The starting design is a 67-residue minibinder against a DUF1877 domain-containing protein from Actinokineospora bangkokensis.

Target: MLQDARRSADALAAVCSFDALPRTDYADLNWWPVLLERAWRLLGHDLPADRAFRGDDTEVNPDFRGHRDTVFDHPVVSLEPDAVARVAGELAAITPAAVRALVPAERSAAVALLGTLAAEFDLDFDLAGELAEQHRVTRDFYAGAAERGLAVVLWWD

Starting design: RSLFDEIDDEEELLHYSVYLVAMPADDSEEAARRRRQADDEHAAELRARQAARRELRRQYRERRRRR

Backbone model:
Amino acid sequence: MLQDARRSADALAAVCSFDALPRTDYADLNWWPVLLERAWRLLGHDLPADRAFRGDDTEVNPDFRGHRDTVFDHPVVSLEPDAVARVAGELAAITPAAVRALVPAERSAAVALLGTLAAEFDLDFDLAGELAEQHRVTRDFYAGAAERGLAVVLWWD
Amino acid sequence: RSLFDEIDDEEELLHYSVYLVAMPADDSEEAARRRRQADDEHAAELRARQAARRELRRQYRERRRRR
């Protein structure tokens, strides 16, 4: 599957249009990765912060950027199965409770720690709980991919 | 290189999503089986969300350019 996407912009377009694989193999994380990377780095887990949402810094298929069906000019990137397994292992060591506990209850402290995007929420929004849940979703995605010996393809849109 | 590094306006990032997909690294029997399992209804839901996000992002960029 990944080799096909590397050779064919049409194959990669089918992946990025959700046509190539079951929905259960996809995750839509919204913008939560912006905060998750910060949280993981603060907890001392640089590998998932560097890789889980950035890939191995190699574009899957540079010809895709010129494909008539793309509306974004950001690279589609990937992690090979061995890198997926390493990321999954580090995410498994981080409990949702540890992520929850990281987030200060006081808004200005949360912004100071996690960045200005943390200020985009209403005062009664459970940021700590939602961030912990998004960590759990990402952890479980990577654990499933690693167990199945799969690569991960990822992009922003 | 990364979108995180390319977008200076953090409010603009609210109009993006990160998508992940797990797939076989090669063109194996597994890849063929998973292709057969693709679910048109759930794929349509994700495409609709992606299209809506793209439209909101286009409108945000247009408003930002107007001065």

The binder's strand, Ser17 to Met23, pairs with target backbone along Asp25 to Asn30 and Ala151 to Asp157. Its N-terminal loop lies against target Trp156, and its last helix offers arginines to target aspartates. All structures and outcomes here are computed, not measured. Changes always refer to the binder, and each design is compared with the baseline, the best so far.

Problem. Design 1 makes L3P/M23L/Q37E/A51E. Leu3 touches target His74 and Trp156, and Met23 nestles among target Met1, Val15 and Val153. Gln37 and Ala51 contribute little contact. Which way does this push predicted binding?

Solution. It stays about level, and the baseline stands. Pro3 keeps the same partners, while Leu23 trades target Leu2 and Leu21 for Ala151 and Val152. Either hydrophobic side chain seems to suit position 23.

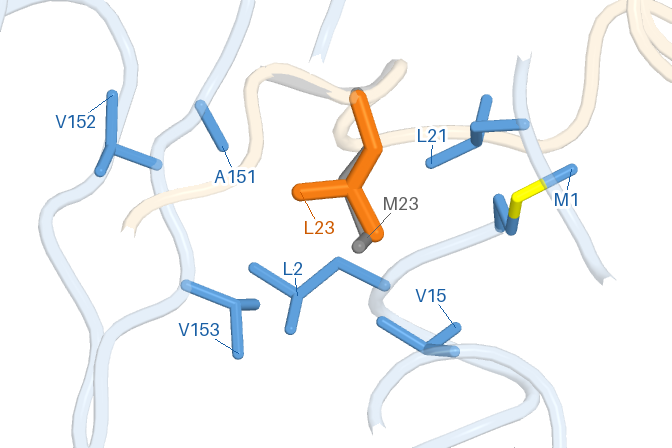
M23L (old side chain gray, new orange) among target Met1, Val15 and Val153 (blue). These views use one predicted model apiece and draw its polar contacts as dashes; some don't hold up in repeat predictions, and the text doesn't count them.

Problem. Design 2 makes S2Q/F4W/S17N. Ser2 grazes target Arg54, Phe4 contacts target Pro33, Val34, Arg54 and Trp156, and Ser17 hydrogen-bonds to target Asp28 and Asn30. What happens to predicted affinity?

Solution. Very little, so nothing is kept. Trp4 leaves target Pro33 and Val34 for His74 and Val77, and Asn17 keeps only the Asp28 side of those hydrogen bonds. Gains and losses may cancel.

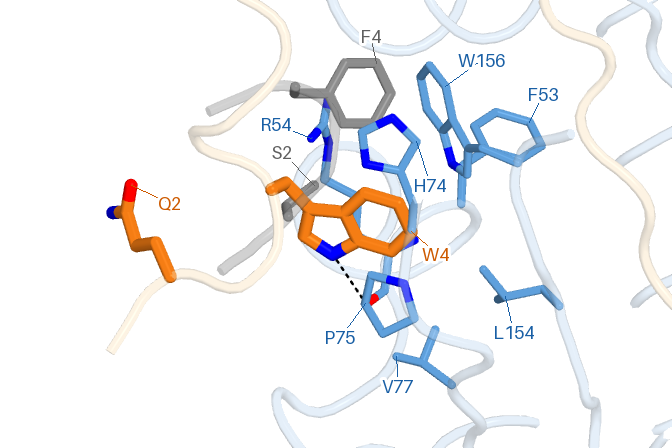
F4W/S2Q near target Arg54, His74 and Trp156, with the old binder overlaid on the new pose.

Problem. Design 3 makes L20A/M23A/A25Q/R53Q. Leu20 sits among target Leu29, Phe53, Phe141 and Leu154, and Met23 against target Val15 and Val153. Ala25 touches target Pro81, and Arg53 forms a salt bridge with target Asp28. Should we expect a boost in binding?

Solution. No, expect a decline, and the changes are dropped. No reliable pose emerges. Shortening the strand's hydrophobic anchors is a plausible cause, but no change is tested alone.

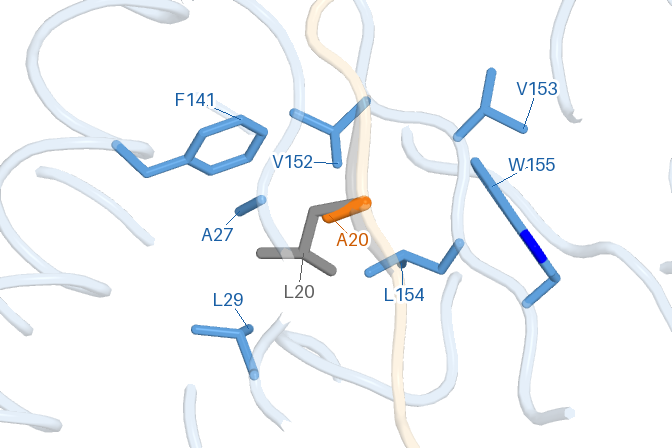
L20A with target Leu29, Phe141 and Leu154.

Problem. Design 4 makes L14A/R49K. Leu14 rests on target Trp31, Leu117 and Glu120, and Arg49 pairs with target Asp28. Does the modelled binder hold on more or less avidly?

Solution. Apparently neither, and the baseline stays. Ala14 hardly reaches the target and Lys49 loses the salt bridge, suggesting that both contacts are secondary.

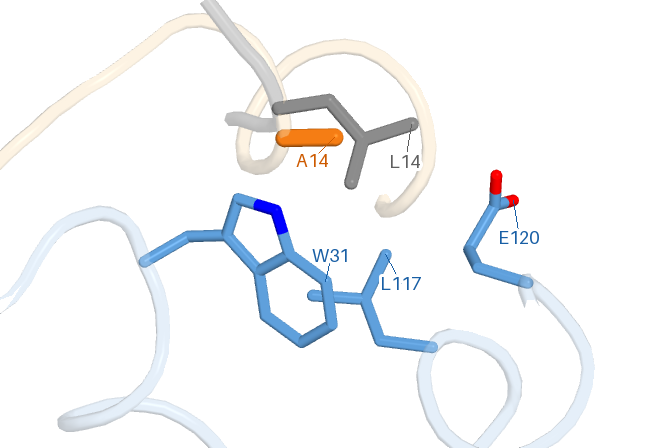
L14A beside target Trp31, Leu117 and Glu120.

Problem. Design 5 makes Y16N/P24Q/A25W. Tyr16 lies on target Trp156 and Asp157. Pro24 and Ala25 make backbone hydrogen bonds with target Met1 to Gln3. Does computed affinity improve?

Solution. No, it drops, and the design is set aside. Asn16 loses target Trp156. Trp25 reaches target Leu2, Glu80 and Ala151, but the backbone bonds at positions 24 and 25 vanish. The larger side chains may pry this segment away.

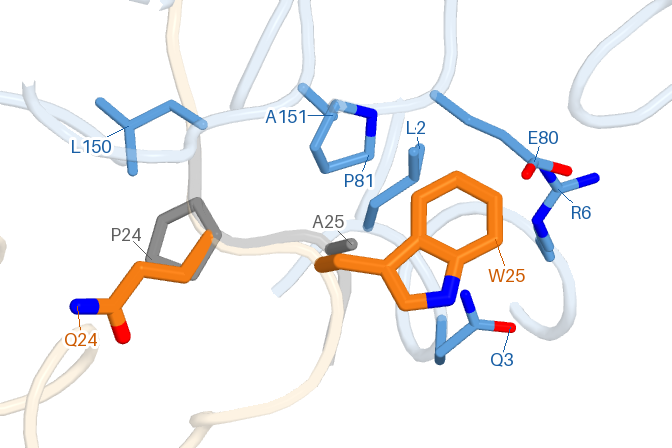
A25W/P24Q near target Leu2, Pro81 and Leu150.

Problem. Design 6 makes V18F/P24S/E45K/R49K. Val18 touches target Pro33 and Trp156, Pro24 meets target Met1, Leu2 and Leu150, and Arg49 pairs with target Asp28. Glu45 has no lasting partner. Is the binder likely to be stickier?

Solution. No, it is predicted to be much the same, and the baseline holds. Phe18 adds target Phe53, Leu154 and Trp155, while binder Leu20 loses Leu154, so packing may simply be redistributed. Ser24 still hydrogen-bonds to the target's N-terminus, and Lys49 keeps the salt bridge this time.

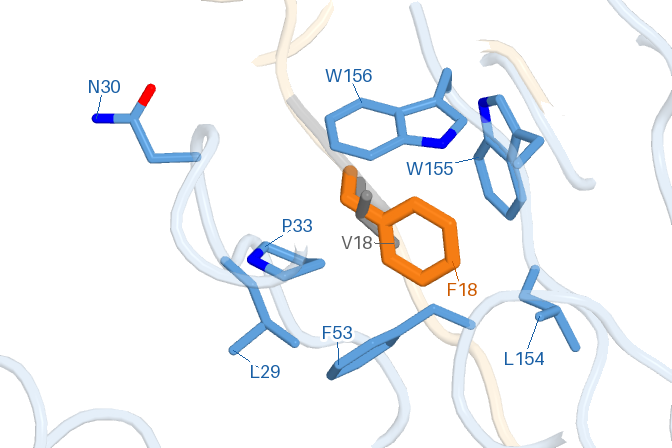
V18F among target Pro33, Phe53 and Trp156.

Problem. Design 7 makes P24F/R54W. Pro24 bonds to the backbone of target Met1 and Leu2. Arg54 touches target Val71 and pairs with target Asp157. In which direction does modelled binding move?

Solution. Downward, so neither change survives. Phe24 loses the Met1 bond, and uncharged Trp54 cannot form the salt bridge. Either could be responsible, though both larger replacements for Pro24 appear in poorer designs.

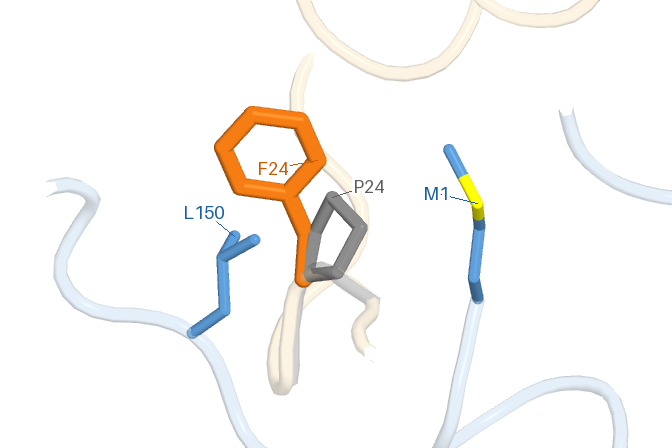
P24F beside target Met1 and Leu150.

Problem. Design 8 makes I7V/A25L. Ile7 has no steady partner, while Ala25 touches target Pro81 and bonds to the backbone of target Gln3. What does this do to predicted affinity?

Solution. It raises it, and this becomes the baseline. Leu25 leans against target Leu2 and Gln3 and extends its backbone bonding to Met1 and Leu2. Leucine may fill space that alanine leaves empty, without tryptophan's bulk. Val7 stays off the interface, though an indirect contribution remains possible.

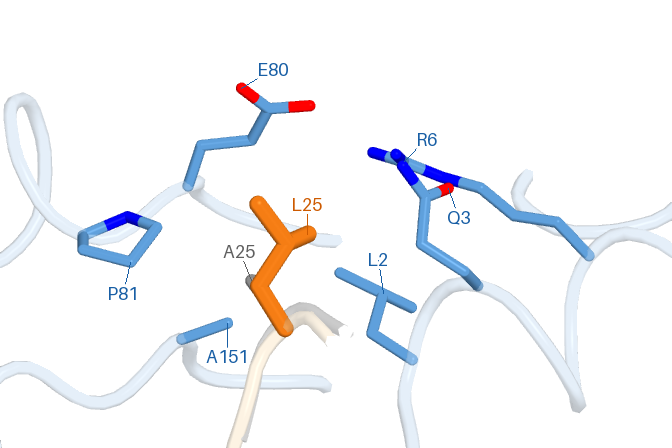
A25L near target Leu2, Gln3 and Pro81.

Problem. Design 9 makes E11A/V18P/M23L/E55R. Glu11 grazes target Leu117, Val18 bonds to the backbone of target Leu29 and Asn30, and Met23 sits by target Val15 and Val153. Glu55 has no regular contact. Should we expect stronger binding?

Solution. Yes, a boost is predicted, and all four changes carry forward. Pro18 gives up the backbone bonds but adds target Phe53 alongside Pro33 and Trp156, and its ring may stiffen the strand. Leu23 adds packing with target Ala151 and Val152, as it did without net gain in design 1. Ala11 and Arg55 add no contacts. The credit cannot be divided.

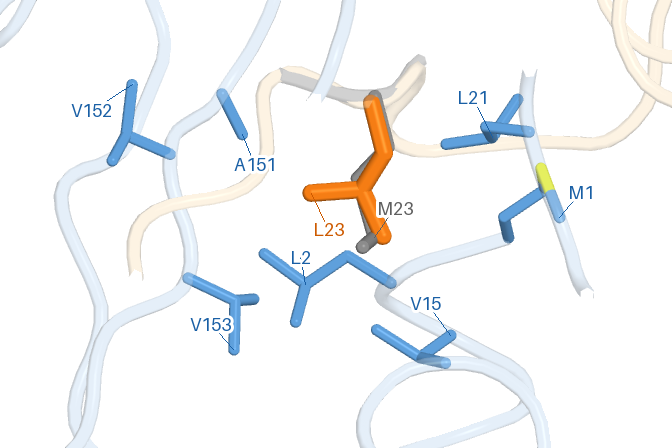
M23L among target Leu2, Val15, Ala151 and Val152.

Problem. Design 10 makes F4W/A11V. Phe4 now rests on target Arg54 and Trp156, and Ala11 skims target Leu117. Is predicted binding more or less avid?

Solution. Much less avid, and both changes are rejected. Trp4 again reaches target His74 and Val77, Val11 only brushes target Thr116, and binder Glu6 loses its hydrogen bond to target His74. Since design 2 tolerated Trp4, the cause may be Val11 or the altered background. The contacts do not explain so large a fall.

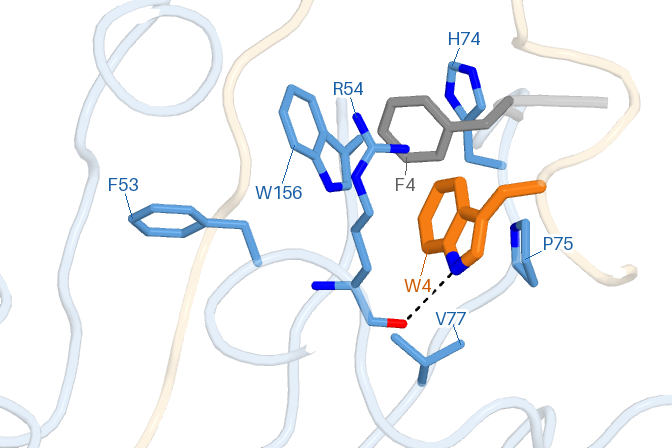
F4W near target His74, Val77 and Trp156, with the old binder overlaid on the new pose.

Problem. Design 11 makes H42S/R57N. His42 lies against target Arg23, and Arg57 forms a salt bridge with target Asp157. Does computed affinity improve?

Solution. No, it falls sharply, and the baseline remains. Both shorter side chains scarcely reach their partners, and binder Leu3 slips off target His74 and Trp156. Losing the charge opposite Asp157 echoes design 7, although neither design isolates it.

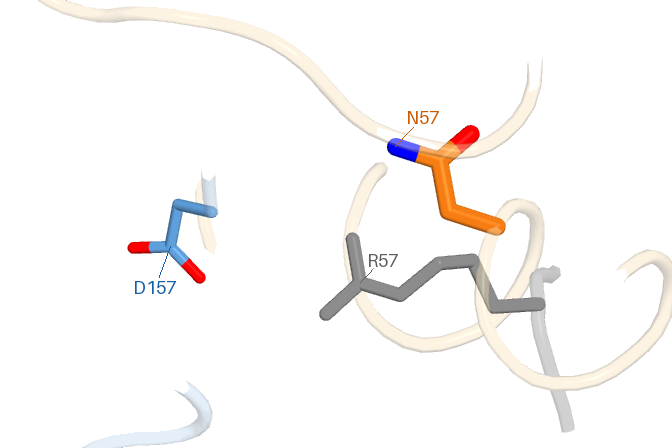
R57N opposite target Asp157.

Problem. Design 12 makes R1P/H15Y/D40P. Arg1 brushes target Arg65, His74 and Pro75, His15 grazes target Asp157, and Asp40 sits near the like-charged target Asp19. Is the binder likely to be stickier?

Solution. Yes, it is predicted to be, and this is the new baseline. Pro1 and Tyr15 remain marginal, and Pro40 has no steady contact. Relief of repulsion from target Asp19, and perhaps Arg65, could explain the gain. Binder Leu20 also shifts toward target Ala27 and Leu154.

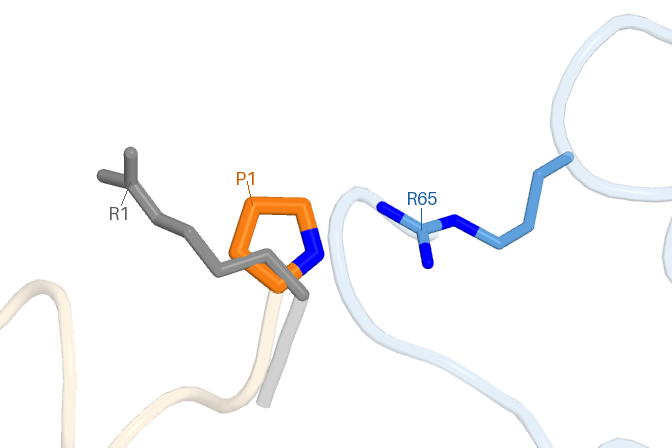
R1P near target Arg65.

Problem. Design 13 makes L3P/R64K. Leu3 touches target His74 and Trp156, while Arg64 is off the interface. Which way does this push predicted binding?

Solution. Nowhere much, so the baseline is kept. Pro3 meets the same rings, apparently supplying enough nonpolar surface, and Lys64 stays unengaged.

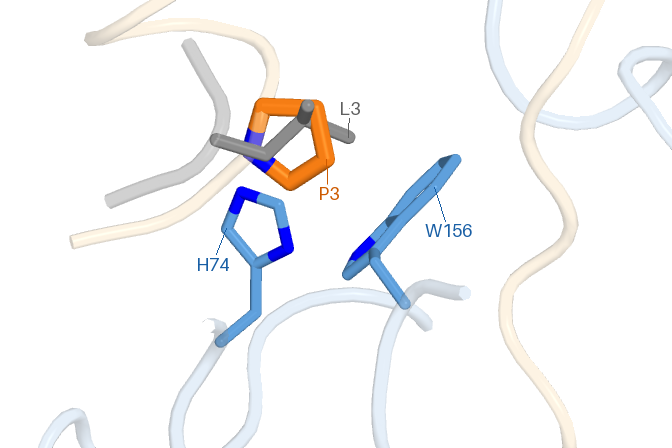
L3P against target His74 and Trp156.

Problem. Design 14 makes L3P/Q37E/R58E. Leu3 lies on target His74 and Trp156, Gln37 touches target Pro22, and Arg58 has no steady partner. What happens to modelled affinity?

Solution. It is left about where it was, and nothing is adopted. Pro3 and Glu37 preserve the contacts. Reversing the charge at position 58 appears harmless, probably because it pairs with nothing on the target.

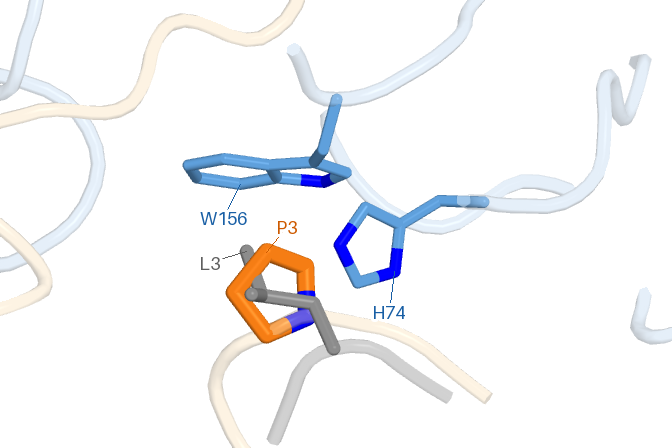
L3P beside target His74 and Trp156.

Problem. Design 15 makes Q37E/Q59E. Gln37 rests against target Pro22, and Gln59 makes no lasting contact. Should we expect a boost in binding?

Solution. No, expect little change, and the baseline stands. Glu37 still touches Pro22, a contact that presumably depends more on shape than charge, and Glu59 finds no partner.

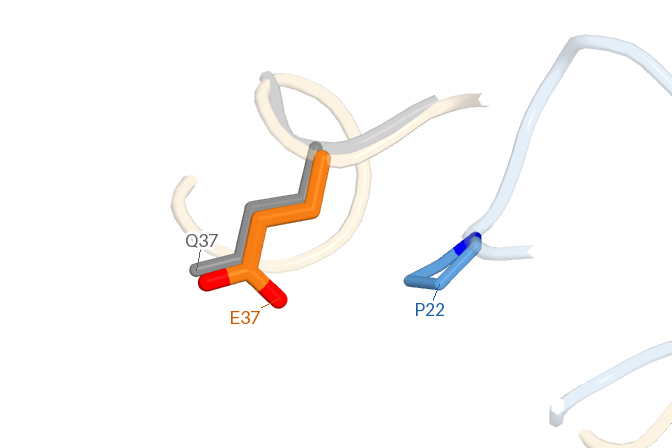
Q37E next to target Pro22.

Problem. Design 16 makes F4W/P18A/R35K. Phe4 contacts target Arg54 and Trp156, Pro18 sits among target Pro33, Phe53 and Trp156, and Arg35 touches target Met1. Does the modelled binder hold on more or less avidly?

Solution. Less avidly, it seems, so the changes are discarded. Trp4 keeps its partners, and Lys35 moves to target Ala20. Ala18 regains backbone bonds to target Leu29 and Asn30 but loses Phe53. Filling this hydrophobic spot may matter more than those bonds, though the other changes cloud the comparison.

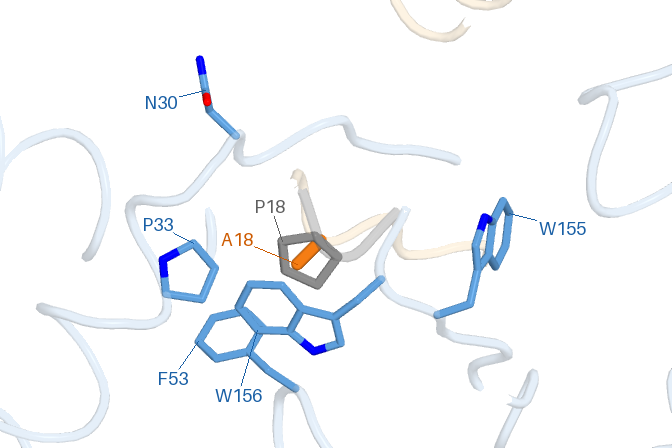
P18A among target Pro33, Phe53 and Trp156.

Problem. Design 17 makes L13I/S17N/A38E. Leu13 touches target Val34, Ser17 hydrogen-bonds to target Asp28 and Asn30, and Ala38 rests on target Leu21. Does predicted affinity improve?

Solution. No, it drops steeply, and the baseline is retained. Ile13 switches to target Leu117, and Asn17 loses the Asn30 hydrogen bond, as it did without net harm in design 2. Glu38 leaves Leu21 and brings negative charge close to target Asp19. That repulsion is a likely contributor, consistent with design 12.

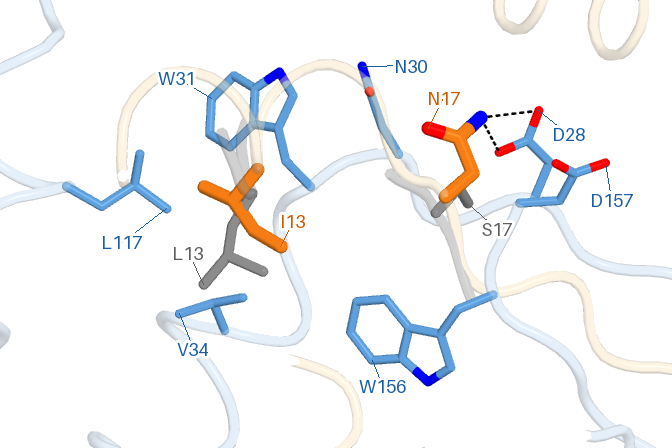
S17N/L13I near target Asp28, Asn30, Val34 and Leu117.

The best overall is design 12, carrying R1P/I7V/E11A/H15Y/V18P/M23L/A25L/D40P/E55R. It has a confidently modelled interface and is predicted to bind far better than the start.

Final design: PSLFDEVDDEAELLYYSPYLVALPLDDSEEAARRRRQADPEHAAELRARQAARRRLRRQYRERRRRR

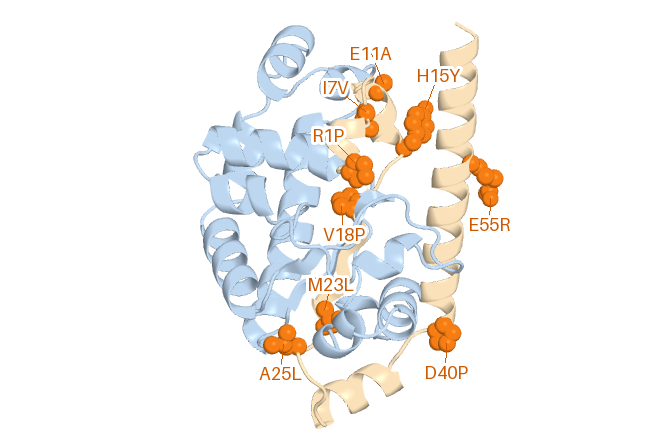
The final complex, with the target pale blue, the binder pale orange and the changed side chains as orange spheres.

The predictions favor a binder strand paired with the target's backbone and anchored by hydrophobic side chains: proline at 18 by target Phe53 and Trp156, leucine at 20 by target Phe141 and Leu154, and leucine or methionine at 23 by target Val15 and Val153. Binder Tyr19 and Val21 cover target Trp155. At the target's N-terminus, they favor a compact residue at binder position 24 and leucine at 25. They also favor keeping binder His42 against target Arg23, and binder Arg54 and Arg57 opposite target Asp157. Binder positions 3, 14, 37 and 49 look forgiving.

With the caution that every design combines changes, the predictions argue against alanine at the strand's anchors, large aromatics at 24 or 25, and acidic residues at 38 or 40 near target Asp19. Tryptophan at binder position 4 shows no advantage over phenylalanine.